# Tuning a nanobody against an anti-sigma factor antagonist

A methionine stood out from a helix of the target, an anti-sigma factor antagonist from Pseudomonadota. It offered a flexible, nonpolar side chain, while the two glycines after it left the backbone open to hydrogen bonds.

Target sequence: MNALSIGQTRAGNVCIVTLTGRIDSTSASDVMAELTRLISSGEKSILVDLGAVLYLTSAAFRALLVATNEAERRAAKLALCNLAGHVRELFEMGGLLDVFAIHNSRDEALKQLAGPHA

Starting nanobody: QVQLQESGGGLVQPGGSLRLSCAASGFTSDDYLMSWVRQAPGEGREWVSSIMSIGGMTYYADSVKGRFTIARDNVKNTLYLLMDSLKSDDTAVYYCARFDFIGGSPYKRYWGQGTQVTVSS

Co-folded model of the target and the binder:
């Protein structure tokens, strides 16, 4: 059983949040709280890396949606990356690819999030 | 044992309306996501709309937003897709999909057999 681990690192002005393991209803609250905290603390570019996520619930999707809405309200960018396997299939057929800013890789996401653009 | 069965498709003129139903039976999970997904001849599957069981959040593909409404009746265990202002581009087989989030395993995915919607003058 792989309990959720939430890691944080930085690349330039981007805060990278790495989620590892299971995101069930209890741990989804932890994800929402951490992402909301980062946004409230002033982070303007947040990347959530899902490449090591083994299991998602509907509560996990709600947590990500709440964080995405809060980022928009605070003029911050929040993106996801590294959807693979059954997680990607769920996002595709569950209609979540169109709801989030999603990138195939961490490197691709960092290019989009880190650059100031006109 | 578990089953999803779509109904309500048919032939309709452009600008018309239809209501699709998806009857769910044999499911015991309260934590699920349900979707409508469509497939036009010779094309891949296209997601249309979804509803989450917990919280009841709904969301739509841009191509149907403002014209389609997803809803569920928990007493009848039935998912609906109310389709208004239908266009020829909406012609497809419409599938009901369900994703159950139970246990420590990845989700379990279920599909119905589909119902044909044809929009033609």

Every structure and binding effect described here was predicted by computation, not measured. Residues are numbered sequentially along each chain, not by an antibody scheme.

That methionine, target Met93, lay against the binder's Phe99 and Trp111. Binder Ser35 hydrogen-bonded to its backbone, and binder Ser50 and Tyr59 to that of target Gly94. Each trial applied one or more swaps to the current lead, the best binder so far, beginning with the starting nanobody.

## 1. Met52 to Phe

On a quick pass, Met52 to Phe seemed neutral for predicted binding. In CDR2, the methionine had rested on target Phe61, and the ring kept that contact while adding target Ser58. The wider footprint brought no clear advantage, so the current lead stayed.

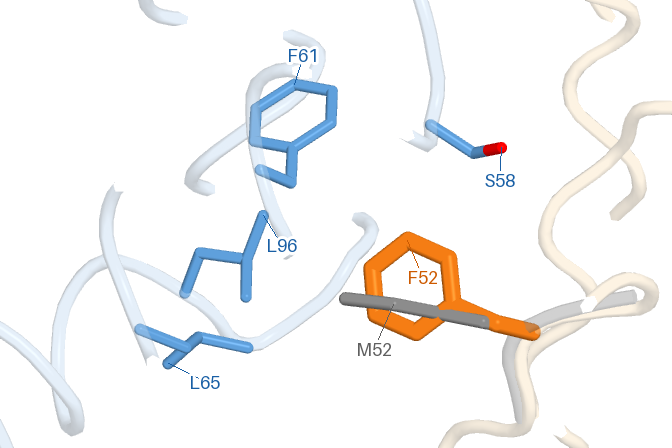
Met52 to Phe near target Ser58, Phe61, Leu65 and Leu96, with the old side chain gray, the new one orange and target residues blue. Here and below, any dashes link polar atoms that lie close in one sampled model; the text goes by what most predictions agree on, which may be fewer bonds.

## 2. Met52 to Phe, Ile54 to Asp, Gly103 to Pro, Arg109 to Lys

Against the target, these swaps had no net predicted effect. Phe52 covered target Ser58, Phe61 and Leu65, and Asp54 turned a glancing contact with target Arg62 into a salt bridge. In CDR3, Lys109 preserved the salt bridge to target Glu89, but Pro103 lost the glycine's backbone hydrogen bond to target Tyr55. Gains and losses may have cancelled, and nothing was carried forward.

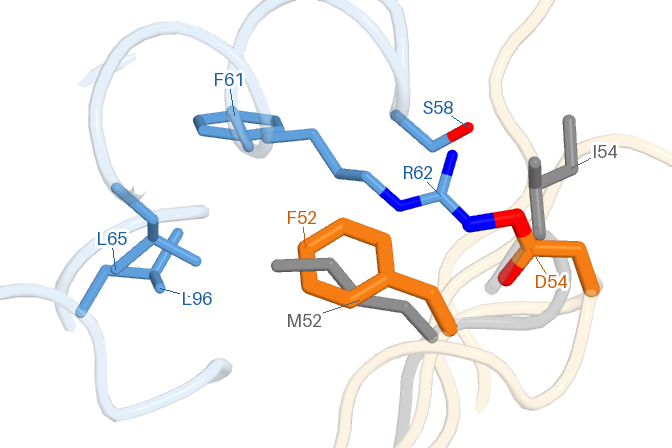
Met52 to Phe and Ile54 to Asp beside target Ser58, Phe61, Arg62 and Leu65.

## 3. Leu33 to Ile, Phe101 to Ile, Gly103 to Trp, Arg109 to Lys

This combination was binding-neutral in the model. In CDR3, Phe101 had nestled among target Leu56, Thr57, Ser58, Phe61 and Leu90, whereas the smaller isoleucine reached only target Tyr55, Thr57 and Ser58. Trp103 traded a backbone hydrogen bond for broad packing that included target Arg22, Asp24 and Tyr55. Ile33 met target Phe61, and Lys109 added target Met93. These additions perhaps offset the missing ring, but the current lead remained.

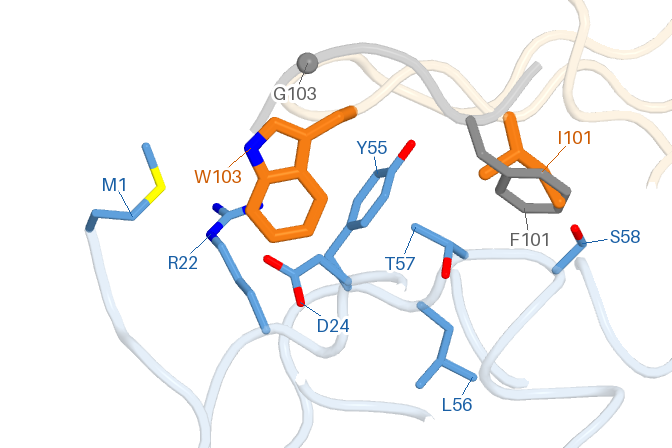
Phe101 to Ile and Gly103 to Trp with target Met1, Arg22, Asp24 and Tyr55 through Ser58.

## 4. Ser50 to Asp, Gly55 to Thr, Gly56 to Pro, Gly104 to Arg

When these swaps went into the binder, predicted affinity fell steeply, and they were dropped. The variant could not be placed reliably on the target. The three glycines had made little or no contact, while Ser50 had bonded to the backbone of target Gly94. Burying a charge there could be costly, although replacing glycines might also have distorted the loops.

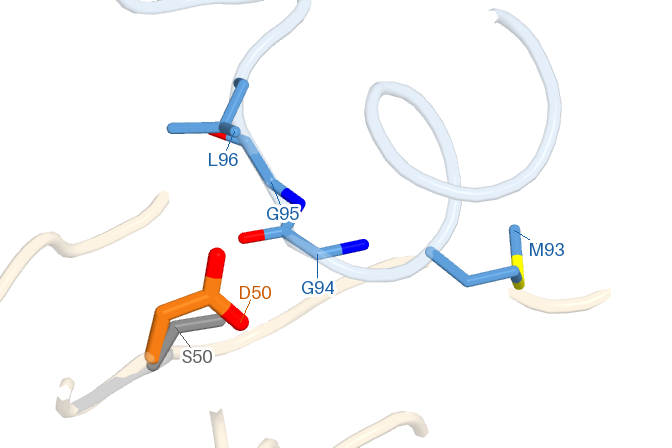
Ser50 to Asp, with the variant laid onto the earlier design's pose, near target Met93 through Leu96.

## 5. Ile102 to Leu

At first look, Ile102 to Leu seemed to leave computed binding unchanged. Both side chains only grazed target Tyr55 from CDR3, so rearranging the same nonpolar atoms probably mattered little. The current lead kept its isoleucine.

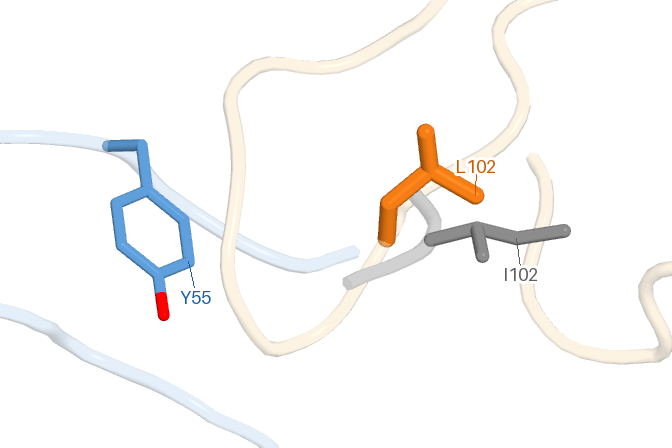
Ile102 to Leu beside target Tyr55.

## 6. Ser35 to Asn

Ser35 to Asn was predicted to be strongly unfavorable against this target. The CDR1 serine had hydrogen-bonded to the backbone of target Met93, and with asparagine no dependable binding arrangement emerged. Asparagine can also form hydrogen bonds, which suggests that the serine's small size and exact reach mattered. Serine stayed.

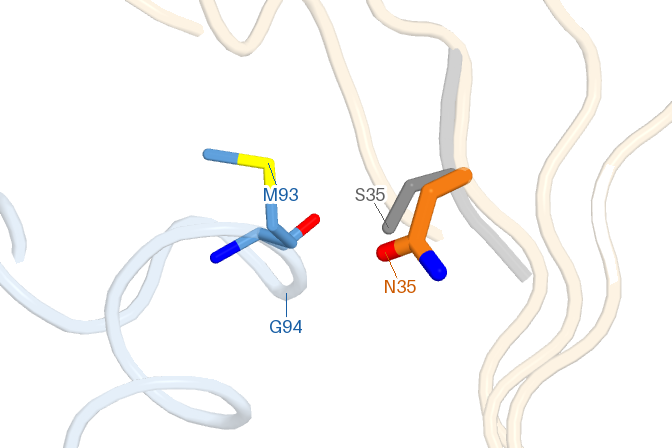
Ser35 to Asn, with the variant superimposed on the earlier design's pose, beside target Met93 and Gly94.

## 7. Asp31 to Ser

Asp31 to Ser was a loss for predicted binding and was not kept. The CDR1 aspartate had hydrogen-bonded to target Ser58. A shorter, uncharged side chain may have been a poorer partner, though the variant's position was too uncertain to confirm this.

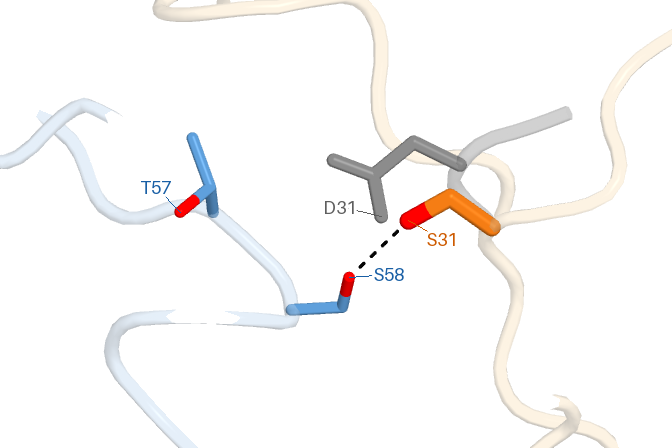
Asp31 to Ser near target Thr57 and Ser58.

## 8. Asp31 to Gln, Leu33 to Tyr, Gly56 to Ile, Phe101 to Arg

With these swaps in the binder, modelled affinity dropped sharply, and no trustworthy complex was obtained. Leu33 and Gly56 had contributed little contact, but Asp31 had bonded to target Ser58 and Phe101 had leaned on target Phe61 and Leu90. A charged arginine would be expected to suit that oily surface poorly, though any of the swaps could share the blame. The current lead stood.

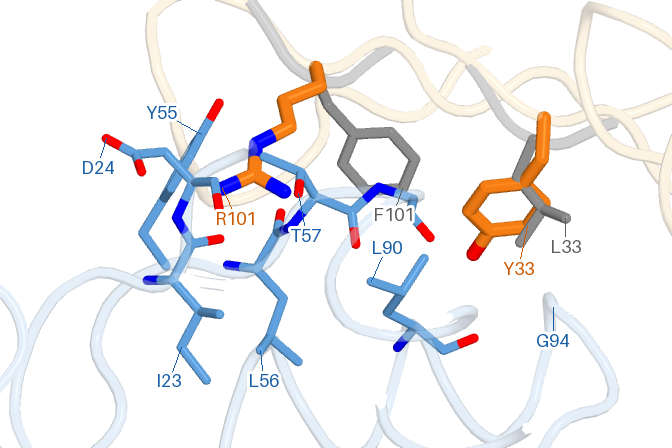
Phe101 to Arg and Leu33 to Tyr, with the variant laid onto the earlier design's pose, near target Tyr55 through Ser58, Leu90 and Gly94.

## 9. Leu33 to Ile, Met52 to Ser, Phe101 to Leu, Ser105 to Gly

On a quick pass, this set seemed to hurt predicted binding. Ser52 no longer reached target Phe61, Leu101 retained only target Ser58, and binder Tyr59 lost its hydrogen bond to target Gly94. Ile33 settled against that glycine, while position 105 still only brushed target Tyr55. Shrinking both partners of target Phe61 plausibly left it poorly covered, and the set was discarded.

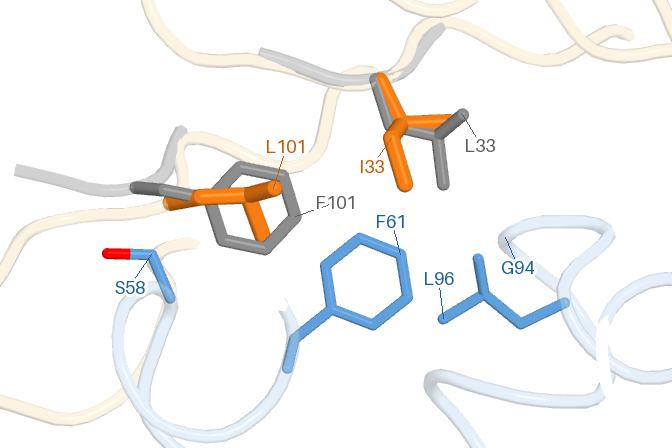
Phe101 to Leu and Leu33 to Ile, with the old binder laid onto the new pose, near target Ser58, Phe61, Gly94 and Leu96.

## 10. Asp31 to Lys, Tyr59 to Asn, Ile102 to Thr, Gly103 to Lys

The prediction for this group was highly unfavorable, with no settled placement on the target. In CDR2, Tyr59 had both bonded to target Gly94 and lain across target Gly95, Leu96 and Val99, a double role for which asparagine is probably too short. The hydrogen bonds from binder Asp31 and Gly103 were also at stake, so no single cause could be assigned. None of the swaps was kept.

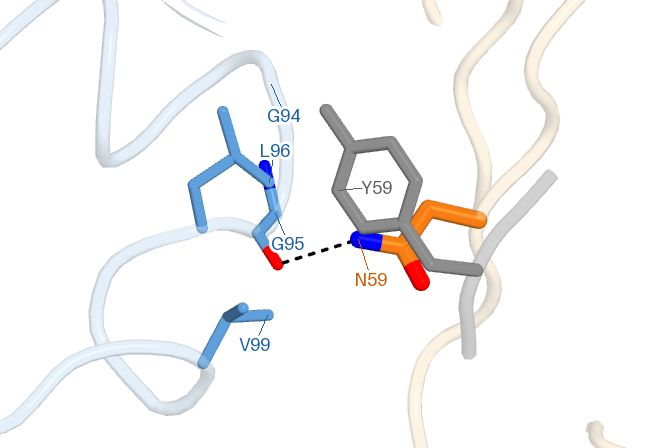
Tyr59 to Asn beside target Gly94, Gly95, Leu96 and Val99.

## 11. Met52 to Phe, Gly103 to Pro, Ser105 to Arg, Arg109 to Lys

Together these swaps were computed to be binding-neutral. Phe52 again spanned target Ser58, Phe61 and Leu65, and Lys109 paired with target Glu89. Pro103 gave up the bond to target Tyr55, which Arg105, like the serine before it, merely skimmed. Extra packing may have balanced the lost bond, and the current lead was unchanged.

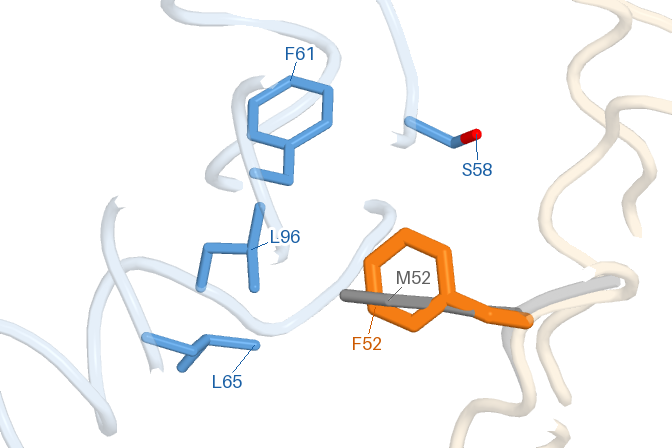
Met52 to Phe among target Ser58, Phe61, Leu65 and Leu96.

## 12. Met34 to Ser, Phe101 to Arg, Ile102 to Thr, Gly103 to Ser

Once these swaps were introduced, expected affinity fell. Arg101 kept only a faint touch on target Thr57 in place of the ring's extensive packing, and Thr102 and Ser103 made no lasting contact. Position 34 stayed clear of the target in both versions. Binder Asp31 gained contacts with target Thr57 and Ser58, but Tyr59 slipped off target Val99. The loosened CDR3 was the likeliest cause, and the variant was set aside.

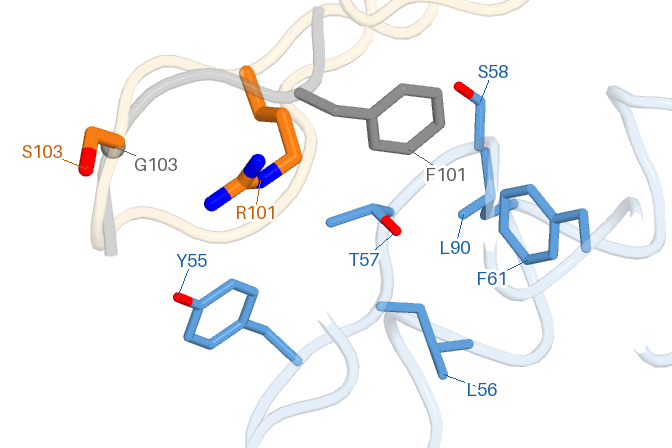
Phe101 to Arg and Gly103 to Ser with target Tyr55 through Ser58, Phe61 and Leu90.

## 13. Phe101 to Tyr

At first look, Phe101 to Tyr seemed to weaken modelled binding. The ring kept most of its neighbours but lost target Leu56. The hydrogen bonds from binder Tyr59 to target Gly94 and from binder Gly103 to target Tyr55 also disappeared. Since only a hydroxyl had been added, this snug, partly nonpolar site apparently could not accept it without shifting the interface. Phenylalanine stayed.

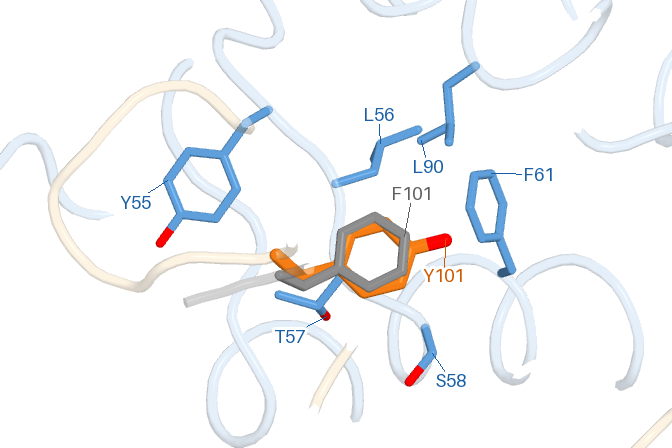
Phe101 to Tyr among target Tyr55 through Ser58, Phe61 and Leu90.

## 14. Met52 to Phe, Phe99 to Gly, Gly103 to Pro, Arg109 to Lys

Against the target, this set was favorable in the prediction, and all four swaps entered the current lead. Phe52 extended beyond target Phe61 to Ser58, Arg62 and Leu65. Gly99 surrendered most of the old ring's contact with target Leu90 and Met93, and Pro103 let go of target Tyr55. However, binder Ala97 and Lys109 now pressed on target Met93, with the lysine still bridging to target Glu89. Binder Trp47 gained target Val99, and binder Ile54 gained target Arg62.

The other three swaps had appeared in the neutral trials 2 and 11, so removing the bulky Phe99 may have let the surfaces fit more closely. That remained an inference, because each of those trials carried another swap and Gly99 was never tested alone.

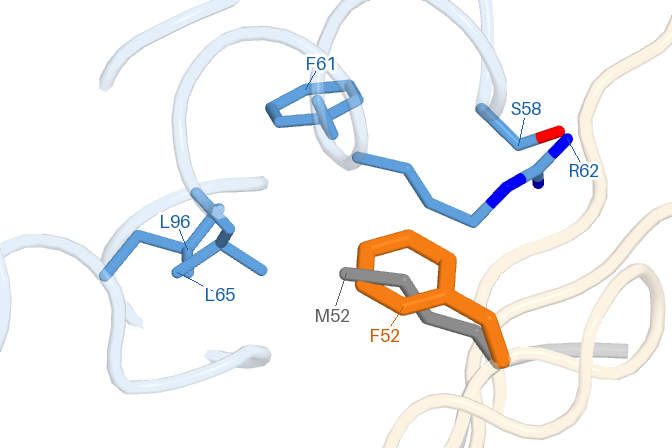
Met52 to Phe with target Ser58, Phe61, Arg62, Leu65 and Leu96.

## 15. Ser50 to Glu, Ala97 to Val, Phe101 to Ser, Tyr107 to Phe

This combination was a large loss for predicted binding and gave no reliable complex. In the current lead, Tyr107 hydrogen-bonded to the backbone of target Leu56, which a phenylalanine side chain cannot do. The swaps also removed the ring at 101, added bulk beside target Met93 and put a charge where Ser50 had met target Gly94. Any of these could have hurt, and none was carried forward.

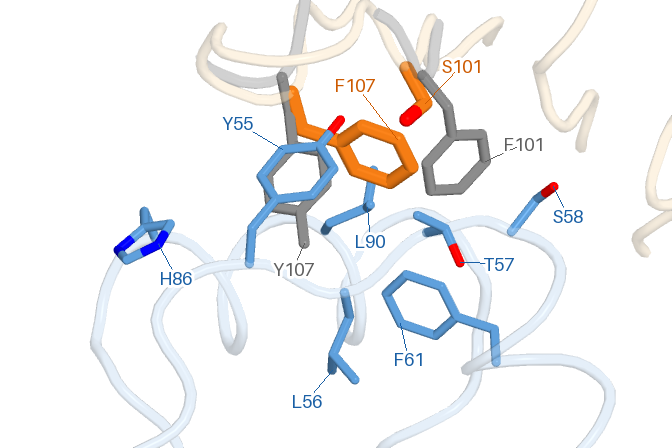
Tyr107 to Phe and Phe101 to Ser, with the variant laid onto the earlier design's pose, near target Tyr55 through Ser58, Phe61, His86 and Leu90.

## 16. Asp31 to Thr, Leu33 to Phe, Ser35 to Val, Phe52 to Met

When the binder took these swaps, computed affinity plunged and its placement became uncertain. Valine lacked the hydroxyl that Ser35 had offered to target Met93, and a ring at 33 may have crowded target Gly94. The Asp31 bond to target Ser58 and the broad packing of Phe52 were also put at risk. The effects could not be separated, and the current lead was retained.

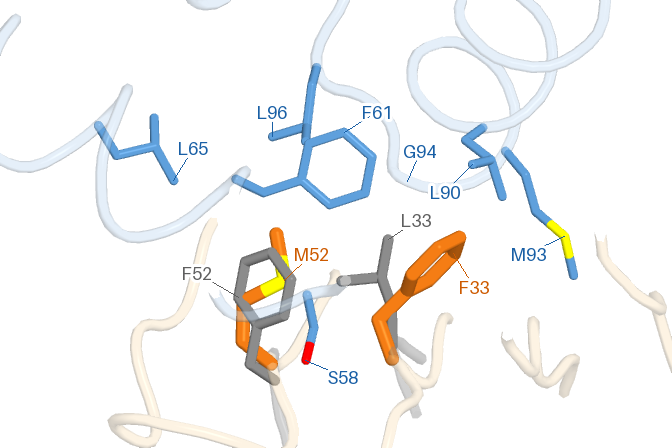
Phe52 to Met and Leu33 to Phe near target Phe61, Leu65, Leu90, Met93 and Gly94.

## 17. Asp31 to Tyr, Leu33 to Tyr, Phe52 to Trp, Arg98 to Asn

On a quick pass, these swaps seemed to hurt predicted binding, and they were not kept. Tyr33 added target Leu90 and Met93, and Trp52 shifted from target Arg62 and Leu65 toward Leu96, bonding to the backbone of target Gly94. Binder Tyr32 also gained contacts. Yet Tyr31 lost the bond to target Ser58, Asn98 lost a faint touch on target Met93, and framework Trp47 lost its hold on target Gly94 and Asp98. The larger rings may have displaced better interactions than they supplied.

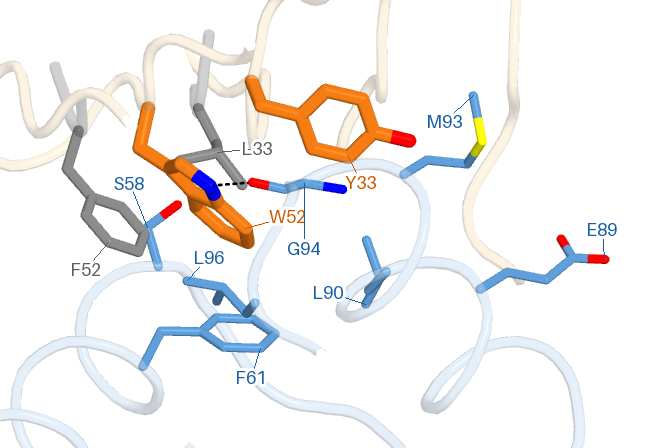
Phe52 to Trp and Leu33 to Tyr near target Phe61, Leu90, Met93, Gly94 and Leu96.

## 18. Met34 to Ser

Met34 to Ser was predicted to be favorable and joined the current lead. The contacts did not explain why: neither side chain at this CDR1 position steadily touched the target, and binder Lys109 even lost its packing on target Met93. An indirect effect on the neighbouring Ser35 was one possibility. The same swap had been part of the losing set in trial 12, showing how a group's result can hide a useful member.

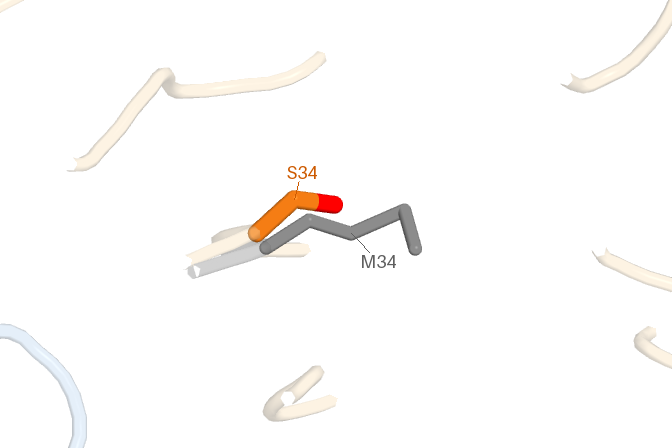
Met34 to Ser, with no target residue close enough to be drawn.

## What the predictions favored

The best design came from trial 18 and carried Met34 to Ser, Met52 to Phe, Phe99 to Gly, Gly103 to Pro and Arg109 to Lys. Its predicted binding was far better than that of the starting nanobody, with moderate confidence in the modelled interface.

Final nanobody: QVQLQESGGGLVQPGGSLRLSCAASGFTSDDYLSSWVRQAPGEGREWVSSIFSIGGMTYYADSVKGRFTIARDNVKNTLYLLMDSLKSDDTAVYYCARGDFIPGSPYKKYWGQGTQVTVSS

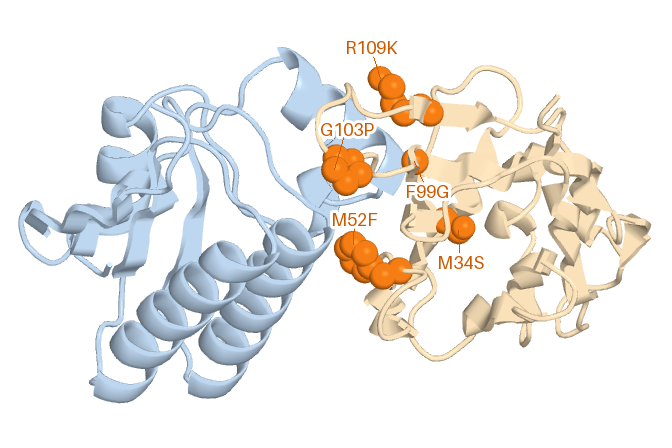
The whole final complex, with the target pale blue, the binder pale orange and side chains that differ from the start as orange spheres.

The predictions favored a binder that engaged the exposed backbone of target Met93 and Gly94, using small serines at 35 and 50 along with Trp47 and Tyr59, while binder Ala97 and Trp111 flanked the methionine. They favored phenylalanines at 52 and 101 around target Phe61, although Phe52 alone was neutral. Binder Tyr107 covered target Tyr55, His86, Val87 and Leu90 and bonded to the backbone of target Leu56. Asp31 supplied a hydrogen bond to target Ser58, and either arginine or lysine at 109 supplied a positive charge for target Glu89. Small residues were preferred at 34 and, less certainly, at 99.

Single swaps argued against asparagine at 35, serine at 31 and tyrosine at 101. Combined swaps warned more tentatively against acids at 50, aromatic rings at 33, a short side chain at 59 and charged or small polar residues at 101. Overall, the predictions favored close nonpolar packing that preserved the hydrogen bonds to target Met93 and Gly94.